Q: The target is a THD domain-containing protein from Neobatrachia, and the binder is a 70-residue minibinder.
Target sequence: MCSTATRGSRRNTLEWRSEDDVAFIQKMEQPMSTTLVAPRPGLYYIYCQVGFVGTDTHLLLLSQVLTWDEATNQNVSLILGTESVSAPPWRASLTLGGLVHLQGEQRLYVHVSHPQFVDYSEGKTFFGVIKIS
Starting binder sequence: DRPVEVIFEARGSLAVARRIAESLIAALYEVEGKEAEMRETPDEIRVTIPGLPSADGRARARVRPVRPDD

Folding the sequences together gives this model.
Amino acid sequence: MCSTATRGSRRNTLEWRSEDDVAFIQKMEQPMSTTLVAPRPGLYYIYCQVGFVGTDTHLLLLSQVLTWDEATNQNVSLILGTESVSAPPWRASLTLGGLVHLQGEQRLYVHVSHPQFVDYSEGKTFFGVIKIS
Amino acid sequence: DRPVEVIFEARGSLAVARRIAESLIAALYEVEGKEAEMRETPDEIRVTIPGLPSADGRARARVRPVRPDD
Repeated sequence: MCSTATRGSRRNTLEWRSEDDVAFIQKMEQPMSTTLVAPRPGLYYIYCQVGFVGTDTHLLLLSQVLTWDEATNQNVSLILGTESVSAPPWRASLTLGGLVHLQGEQRLYVHVSHPQFVDYSEGKTFFGVIKIS
Repeated sequence: DRPVEVIFEARGSLAVARRIAESLIAALYEVEGKEAEMRETPDEIRVTIPGLPSADGRARARVRPVRPDD
């Protein structure tokens, strides 16, 4: 269940830009800024790093790659990582990777617990998907 | 079926590319039961995966941000 007032899941869902690496992501479609789509079934390697920087004390940072499950009408976590930070100023880097069999036309998103702390500096936050077979 | 090579180009940080490649190798062992090999050069990390069919025979990856609205 998602309340329209919080739209928190949408605010917590990172948006992505397909630029110079269009050729690399050509095996994926991007119908929305938040979403990559695997157009064909296969074995995919998903990698995602979310950098965080902040000054708040004692936080549990979380990032995950989600897919939308049409059969159950809910998000399903494919890869999830957490990290605790305590003393400001802090920096953290949650690097995730996993092999996933996708059925085709599956949507992929990146969700984070604290979008306000995401570090958009070069090389700190990225999302990529490779079709292996 | 041919071995598959996945190449991580180290356009920002070789250390980041290595971490991603190590995660792939661990996942291949856990999910597919495959023992992949890693080879590192100054510009890339190469993972060789035995016994996986691939339409391309080689896949490439970039270690580069895909940022919102930037």
What kind of protein is this, and what does its site look like?

A: THD stands for TNF homology domain, the β-sandwich fold shared by TNF-family ligands. The site is mixed. Its strands offer a greasy, aromatic surface, including the target's Leu43, Tyr45, Tyr47, Leu99, Phe126 and Ile130. Around that lie charged stretches: basic Arg10, Arg11 and Arg17, and acidic Glu15, Glu19, Asp20 and Asp21. Structures and binding effects here are all model predictions, so experiments could show something else. The model cannot place the starting binder with confidence, so its contacts are unknown.

Q: The starting binder is the first parent sequence. Round one is D70Y, at the very end of the C-terminal loop. What does the aromatic ring do for it?

A: The mutation is predicted to leave binding about unchanged, and the parent sequence stays. Tyr70 finds no lasting contact with the target, so the new ring probably has nothing to work against.

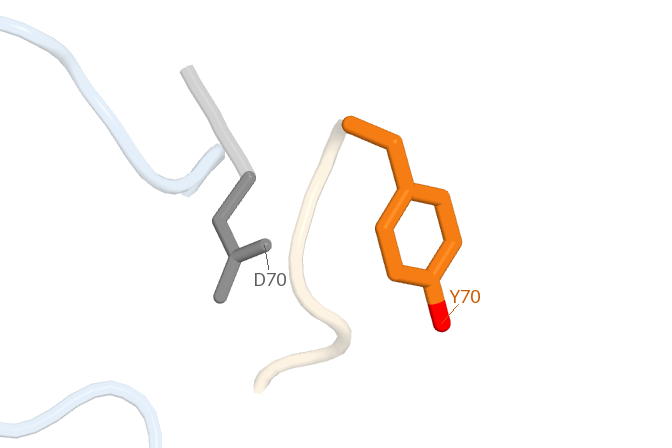
D70Y, with the old side chain in gray and the new one in orange, the old binder laid onto the new pose; no target residue is close enough to be drawn. Dashes in these pictures mark polar contacts in a single prediction; the text follows the consensus of the predictions, so the two can differ.

Q: The next round pairs I20T, in the middle of helix 1, with L52F, in a loop. One side chain becomes more polar, the other aromatic. What follows?

A: Binding is predicted to stay level, so neither mutation is kept. In the new model, Thr20 rests against the target's Tyr47, and its backbone hydrogen-bonds to Tyr45. Phe52 lies against the target's Leu43, Ile132 and Ser133. With no reliable earlier pose, what changed cannot be said.

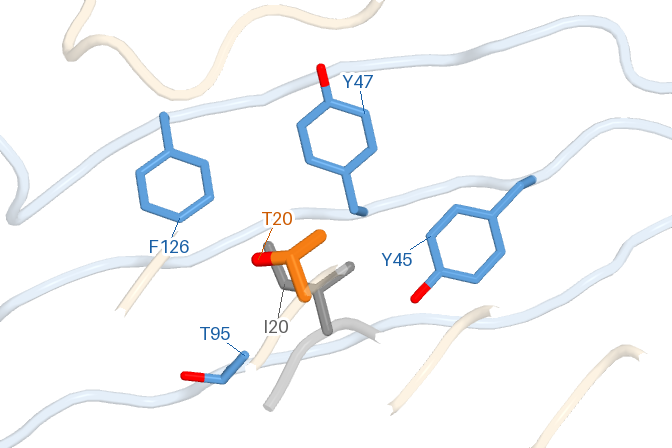
I20T beside the target's Tyr45, Tyr47, Thr95 and Phe126.

Q: Then come E32D, near the end of helix 1, and R60Q, on strand 4. The first shortens an acid; the second removes a positive charge. Does either matter?

A: Together they are predicted to make no real difference, and the parent sequence stands. Asp32 has no lasting target contact. Gln60 forms a backbone-to-backbone hydrogen bond with the target's Ile25, which does not depend on its side chain.

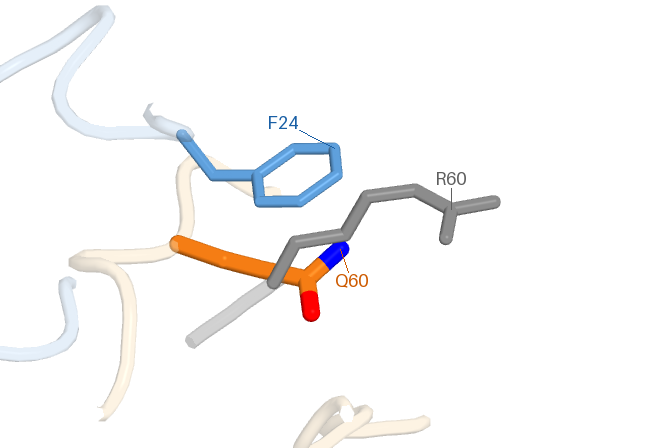
R60Q near the target's Phe24, the old binder laid onto the new pose.

Q: Three loop mutations arrive together: S54R, R62K and P68A. What happens when one charge is added, one is kept in a different shape, and a proline is lost?

A: Predicted binding holds steady, and none is carried forward. Arg54 and Ala68 make no lasting contact. Lys62 lies along the target's Asp21 and Phe24, and its backbone hydrogen-bonds to Tyr47. It keeps the positive charge, which plausibly suits the acidic Asp21.

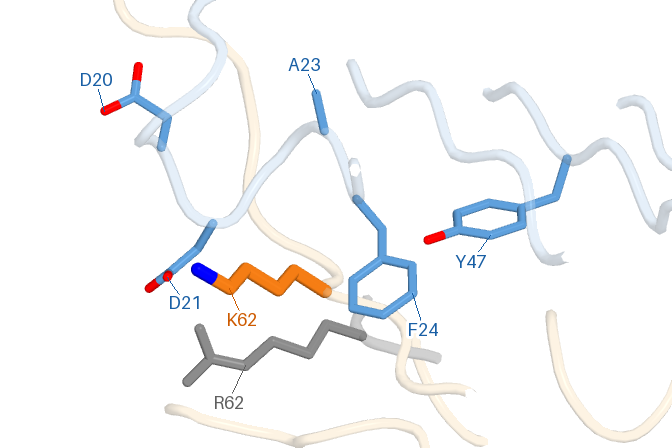
R62K among the target's Asp20, Asp21, Ala23, Phe24 and Tyr47.

Q: A27L enlarges a small side chain on helix 1, while P65I replaces a proline in the C-terminal loop. How does this pair fare?

A: The pair is predicted to improve binding and becomes the new parent sequence. Leu27 covers the target's Tyr45, Gly97, Gly98 and Leu99, a sensible place for a larger greasy side chain. Ile65 forms a backbone-to-backbone hydrogen bond with Arg17. The round alone cannot divide the credit.

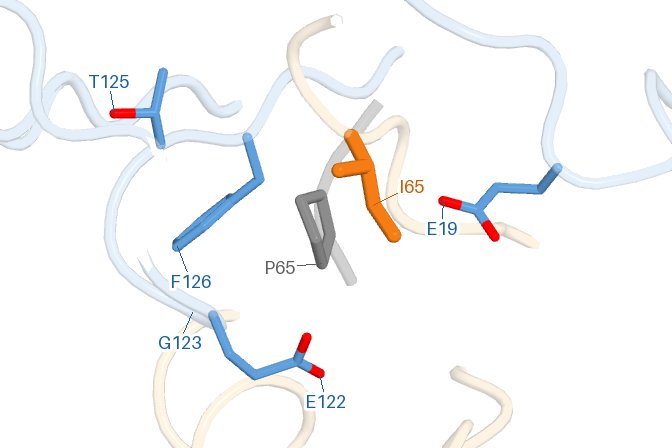
P65I near the target's Glu19, Glu122, Gly123, Thr125 and Phe126.

Q: Now I65P is tried alone, restoring the original proline while Leu27 stays. Ile65 has that backbone hydrogen bond to the target's Arg17. Is the isoleucine needed?

A: Apparently not: binding is predicted to be about the same, though the parent sequence keeps Ile65. The pose shifts, and Pro65 now sits against the target's Trp16, Tyr120 and Thr125. Since Ile65 can be reversed without a clear penalty, A27L more likely accounts for the previous gain.

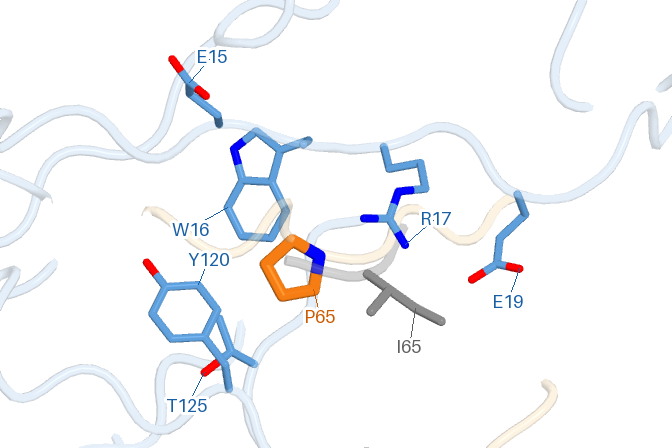
I65P with the target's Glu15, Trp16, Arg17, Glu19, Tyr120 and Thr125.

Q: The next pair is E9R, on strand 1, and L24I, on helix 1. Glu9 has no lasting contact. Leu24 rests against the target's Tyr45 and Ile132, and its backbone hydrogen-bonds to Tyr45. What does the swap do?

A: It is predicted to impair binding, so both mutations are dropped. The model no longer gives a reliable pose, leaving the new contacts unknown. Leu24 is the one with contacts to lose, but the round does not separate the two.

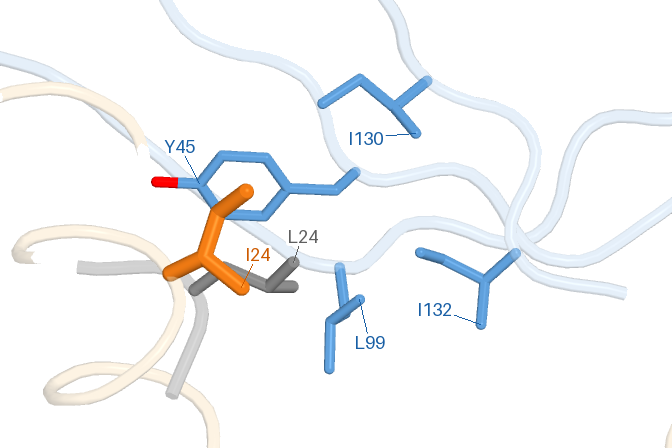
L24I near the target's Tyr45, Leu99, Ile130 and Ile132.

Q: V31A trims a side chain near the end of helix 1, where Val31 only brushes the target's Leu99. Does the trimming cost anything?

A: No clear change in binding is predicted, and Val31 remains in the parent sequence. Ala31 makes no lasting contact, and neighboring Leu27 also loses its touch on Leu99. Val31 was contributing little, which may be why its loss is tolerated.

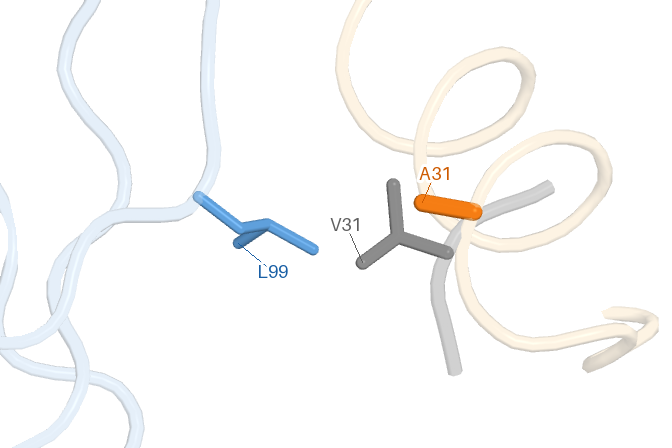
V31A beside the target's Leu99.

Q: Three mutations come next: E9L, I20A and P68I. Glu9 has no lasting contact. Ile20 rests against the target's Tyr45, Tyr47 and Phe126, with a backbone hydrogen bond to Tyr45, and Pro68 lies against Arg17. What is the result?

A: The set is predicted to impair binding, and the parent sequence is unchanged. No reliable pose emerges, so there are no new contacts to compare. Losing Ile20's greasy bulk beside three aromatic residues is a plausible cause, but the other two mutations may share the blame.

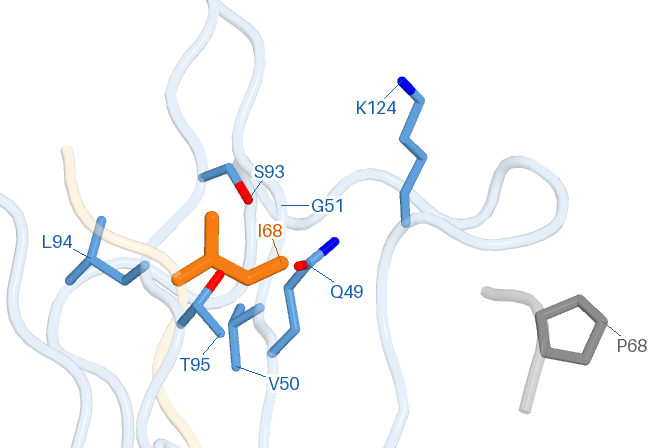
P68I, laid onto the earlier design's pose, near target residues including Gln49, Val50, Thr95 and Lys124.

Q: S23L stands alone on helix 1. Ser23 hydrogen-bonds to the target's Tyr45, so a polar contact is traded for a greasy side chain. Is that a good trade?

A: By the model's reckoning, yes: S23L is predicted to improve binding and joins the parent sequence. Leu23 gives up the hydrogen bond and settles against the target's Gly97. Greasy contact seems to be worth more here than the single polar one.

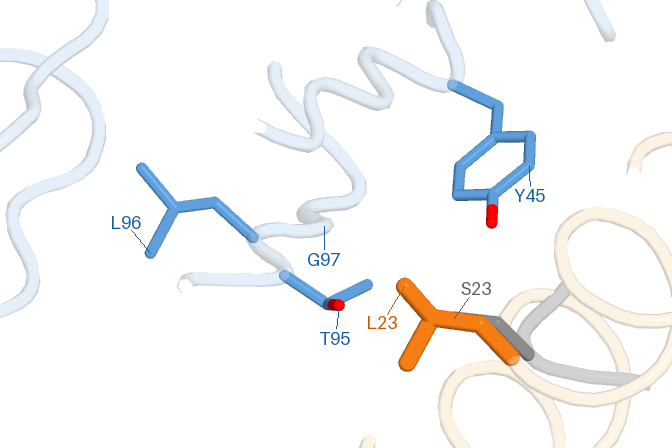
S23L near the target's Tyr45, Thr95, Leu96 and Gly97.

Q: A59R puts a long, positive side chain on strand 4, where Ala59 lightly touches the target's Ile25, Ile130 and Lys131. Can the arginine find a partner?

A: It does not, and predicted binding is essentially flat, so Ala59 stays. Arg59 makes no lasting contact. The nearby Lys131 carries the same charge, which may leave arginine little to gain.

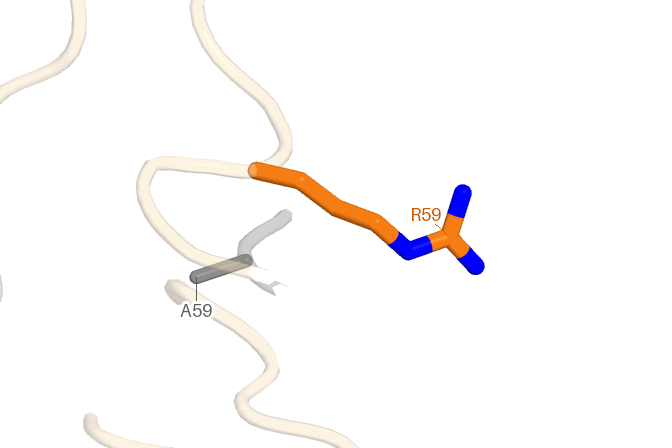
A59R, with the old binder laid onto the new pose; no target residue is close enough to be drawn.

Q: I20T returns, now with L28W, also on helix 1, and D56E, in a loop. Ile20 still sits against the target's Tyr45, Tyr47 and Phe126, Leu28 touches Leu99, and Asp56 forms a salt bridge with Lys27. What happens?

A: This round is predicted to impair binding severely, and all three mutations are discarded. The pose becomes unreliable, so the new contacts cannot be read. Each mutation alters a residue already in contact, and nothing here shows which does the most harm.

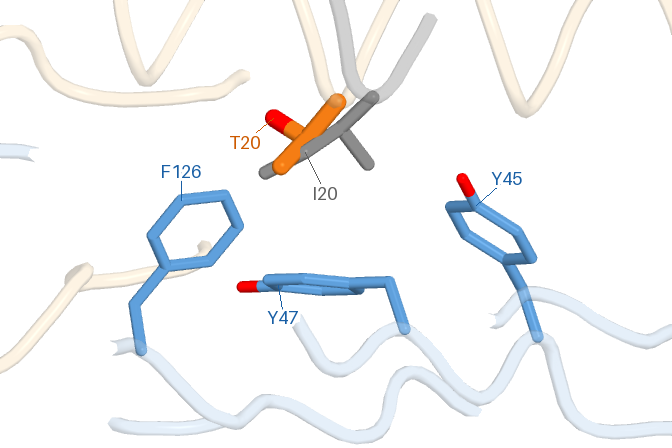
I20T beside the target's Tyr45, Tyr47 and Phe126.

Q: Three arginines change at once: R19P on helix 1, R60Y on strand 4 and R62Q in the following loop. Arg19 hydrogen-bonds to the target's Gln49 and Thr95, Arg60 brushes Phe24 and Ile25, and Arg62 lies against Phe24. Is the loss of charge felt?

A: Not noticeably: binding is predicted to be about even, and the parent sequence keeps its arginines. Pro19 has no lasting contact, while Tyr60 rests against the target's Ile25. Gln62 stays on Phe24 and gains a backbone hydrogen bond to Tyr47. New contacts by the loop, including Pro68 against Tyr120, may offset what Arg19 loses.

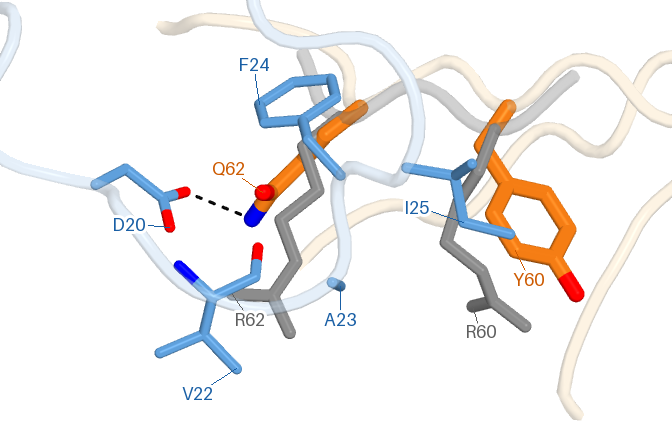
R62Q and R60Y near the target's Asp20, Val22, Ala23, Phe24 and Ile25.

Q: V31Q and E32Y alter neighbors near the end of helix 1. Val31 and Glu32 each only graze the target's Leu99. What do a polar side chain and an aromatic one achieve there?

A: Together they are predicted to improve binding, and both enter the parent sequence. Gln31's side chain hydrogen-bonds to the backbone of the target's Leu99, while Tyr32 covers Leu43 and Leu99. An aromatic ring probably suits that greasy patch better than a charged acid, though the two effects are not separated.

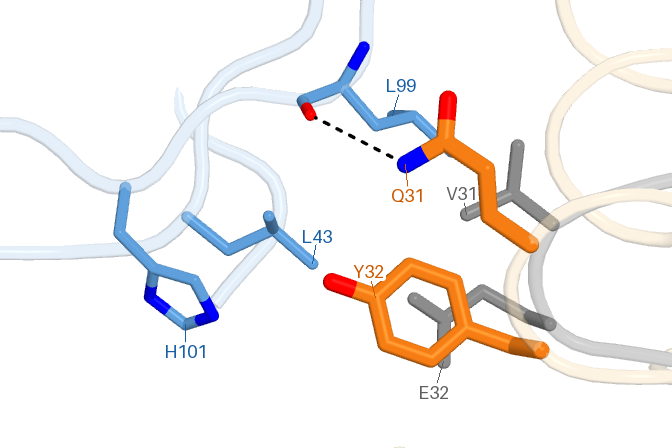
E32Y and V31Q near the target's Leu43, Leu99 and His101.

Q: The next three are V16I on helix 1, A59V on strand 4 and D69K in the C-terminal loop. Val16 touches the target's Phe126, Ala59 lightly meets Gln26, Ile130 and Lys131, and Asp69 grazes Arg7 and Tyr120. How do they do as a set?

A: The set is predicted to improve binding, and all three are carried forward. Ile16 reaches the target's Gly123 as well as Phe126, and Val59 rests against Gln26 and Ile130. Lys69 forms a salt bridge with Glu15 and hydrogen-bonds to the backbone of Arg10 and Thr13. Reversing the charge beside Glu15 looks favorable, but the credit stays shared.

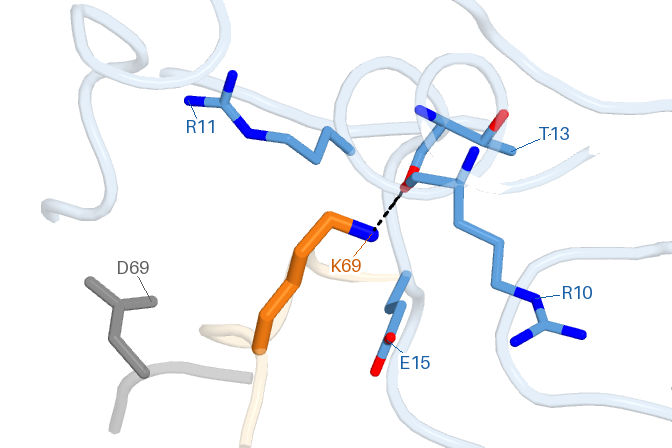
D69K near the target's Arg10, Arg11, Thr13 and Glu15, the old binder laid onto the new pose.

Q: I65P comes back, this time with V66A beside it. Ile65 lies against the target's Arg17 and shares a backbone-to-backbone hydrogen bond with it. Val66 touches Trp16, Tyr120 and Thr125, with the same kind of bond to Thr125. What does the pair do?

A: It is predicted to improve binding, and both mutations join the parent sequence. Yet Pro65 and Ala66 keep the same listed contacts as the residues they replace, so the contacts do not explain the gain.

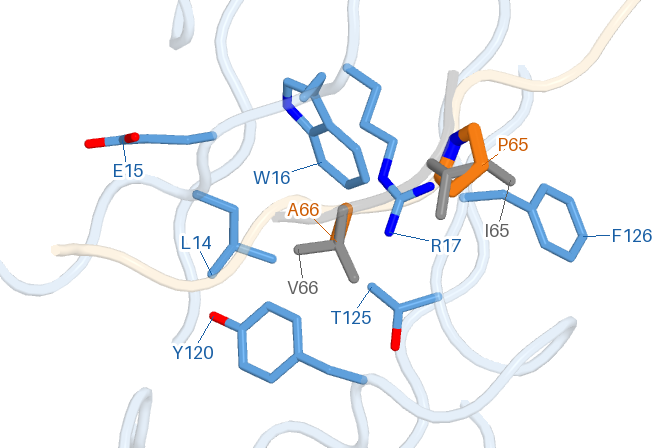
V66A and I65P near target residues including Trp16, Arg17, Tyr120 and Thr125.

Q: Y32Q and K69E now alter two residues adopted earlier. Tyr32 covers the target's Leu43 and Leu99 and hydrogen-bonds to His101. Lys69 has its salt bridge with Glu15, hydrogen bonds to the backbone of Arg10 and Thr13, and contact with Arg11. What do the replacements do?

A: They are predicted to impair binding, so Tyr32 and Lys69 stay. Gln32 only skims Leu43 and Leu99. Glu69 forms a salt bridge with the target's Arg11 but sits near the like-charged Glu15. Lost aromatic cover and this repulsion could both contribute.

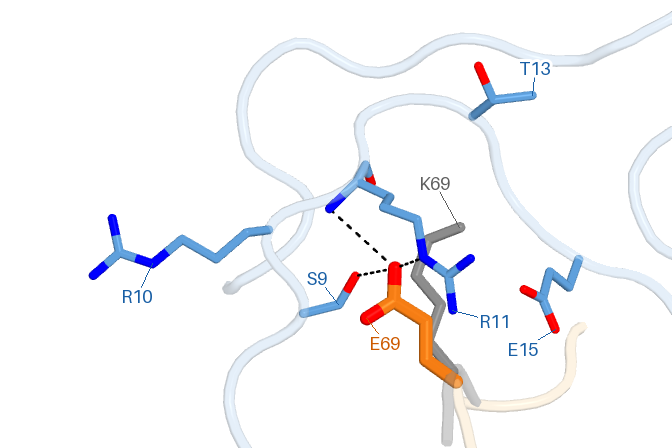
K69E among the target's Ser9, Arg10, Arg11, Thr13 and Glu15.

Q: V63T is a single, nearly size-neutral change in the C-terminal loop. Val63 rests against the target's Tyr47 and Phe126. Does adding a hydroxyl help?

A: Predicted binding barely moves, and Val63 is retained. Thr63 keeps both contacts and adds a hydrogen bond to the target's Tyr47, while neighboring Arg64 loses one to the backbone of Met28. Those changes may roughly cancel.

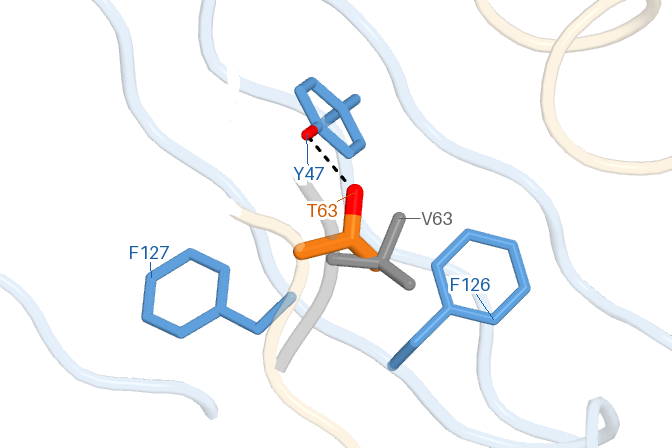
V63T near the target's Tyr47, Phe126 and Phe127.

Q: Another triple follows: L24I on helix 1, L52F in a loop and V59Y on strand 4. Leu24 lies against the target's Tyr45 and has a backbone hydrogen bond to it, Leu52 touches Ser133, and Val59 rests on Ile130. Can the interface absorb all three?

A: It seems not: the set is predicted to impair binding severely, and the parent sequence is kept. The pose shifts. Ile24 moves to the target's Tyr47, Phe52 to Leu99 and Ile132, and Tyr59 to Lys27 and Lys131. Ile20 loses its backbone hydrogen bond to Tyr45, and Ile16 leaves Phe126. The helix appears displaced, but no single mutation can be blamed.

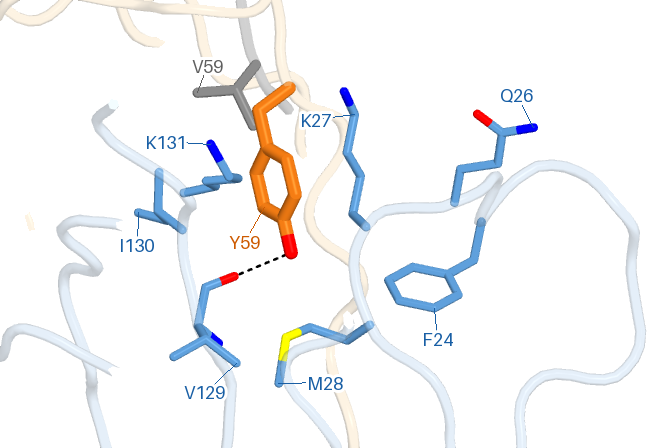
V59Y near target residues including Phe24, Gln26, Lys27, Ile130 and Lys131.

Q: Which sequence stands at the end, and how does it compare with the start?

A: It is the parent sequence set by I65P and V66A. It is predicted to improve binding greatly over the starting binder, and the model now places it with confidence.
Final binder sequence: DRPVEVIFEARGSLAIARRIAELLIALLYEQYGKEAEMRETPDEIRVTIPGLPSADGRVRARVRPARPKD

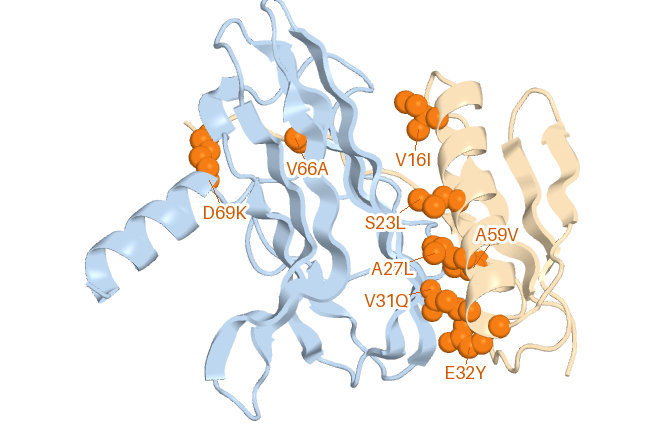
The whole final complex, with the target in pale blue, the binder in pale orange, and the side chains that differ from the start as orange spheres.

Q: So what does this target want from a binder?

A: The predictions favor a greasy face on helix 1. Leu23, Leu24, Leu27 and Leu28 meet the target's Tyr45, Gly97, Gly98 and Leu99, while Ile16 and Ile20 meet Phe126. S23L has the clearest support, because it improves the prediction alone. Both rounds with L24I do worse, as do the later rounds that shrink Ile20 or make it polar, but always alongside other mutations.

At the helix end, an aromatic at 32 is favored against the target's Leu43 and Leu99, with a hydrogen-bonding side chain at 31. On strand 4, a compact greasy residue at 59 looks suitable: arginine there gains nothing, and tyrosine appears only in a failing set.

The C-terminal loop pairs positive side chains with target acids: Arg62 with Asp21, Arg64 with Glu19, and Arg67 and Lys69 with Glu15. Position 62 also tolerates lysine or glutamine in mixed rounds, so its exact side chain seems less critical. Backbone hydrogen bonds from residues 64 to 67 help hold this loop in place.

What the predictions advise against is an acid at 69 near Glu15, and several simultaneous changes to helix residues already in contact. Position 70 offers little to build on, at least for tyrosine.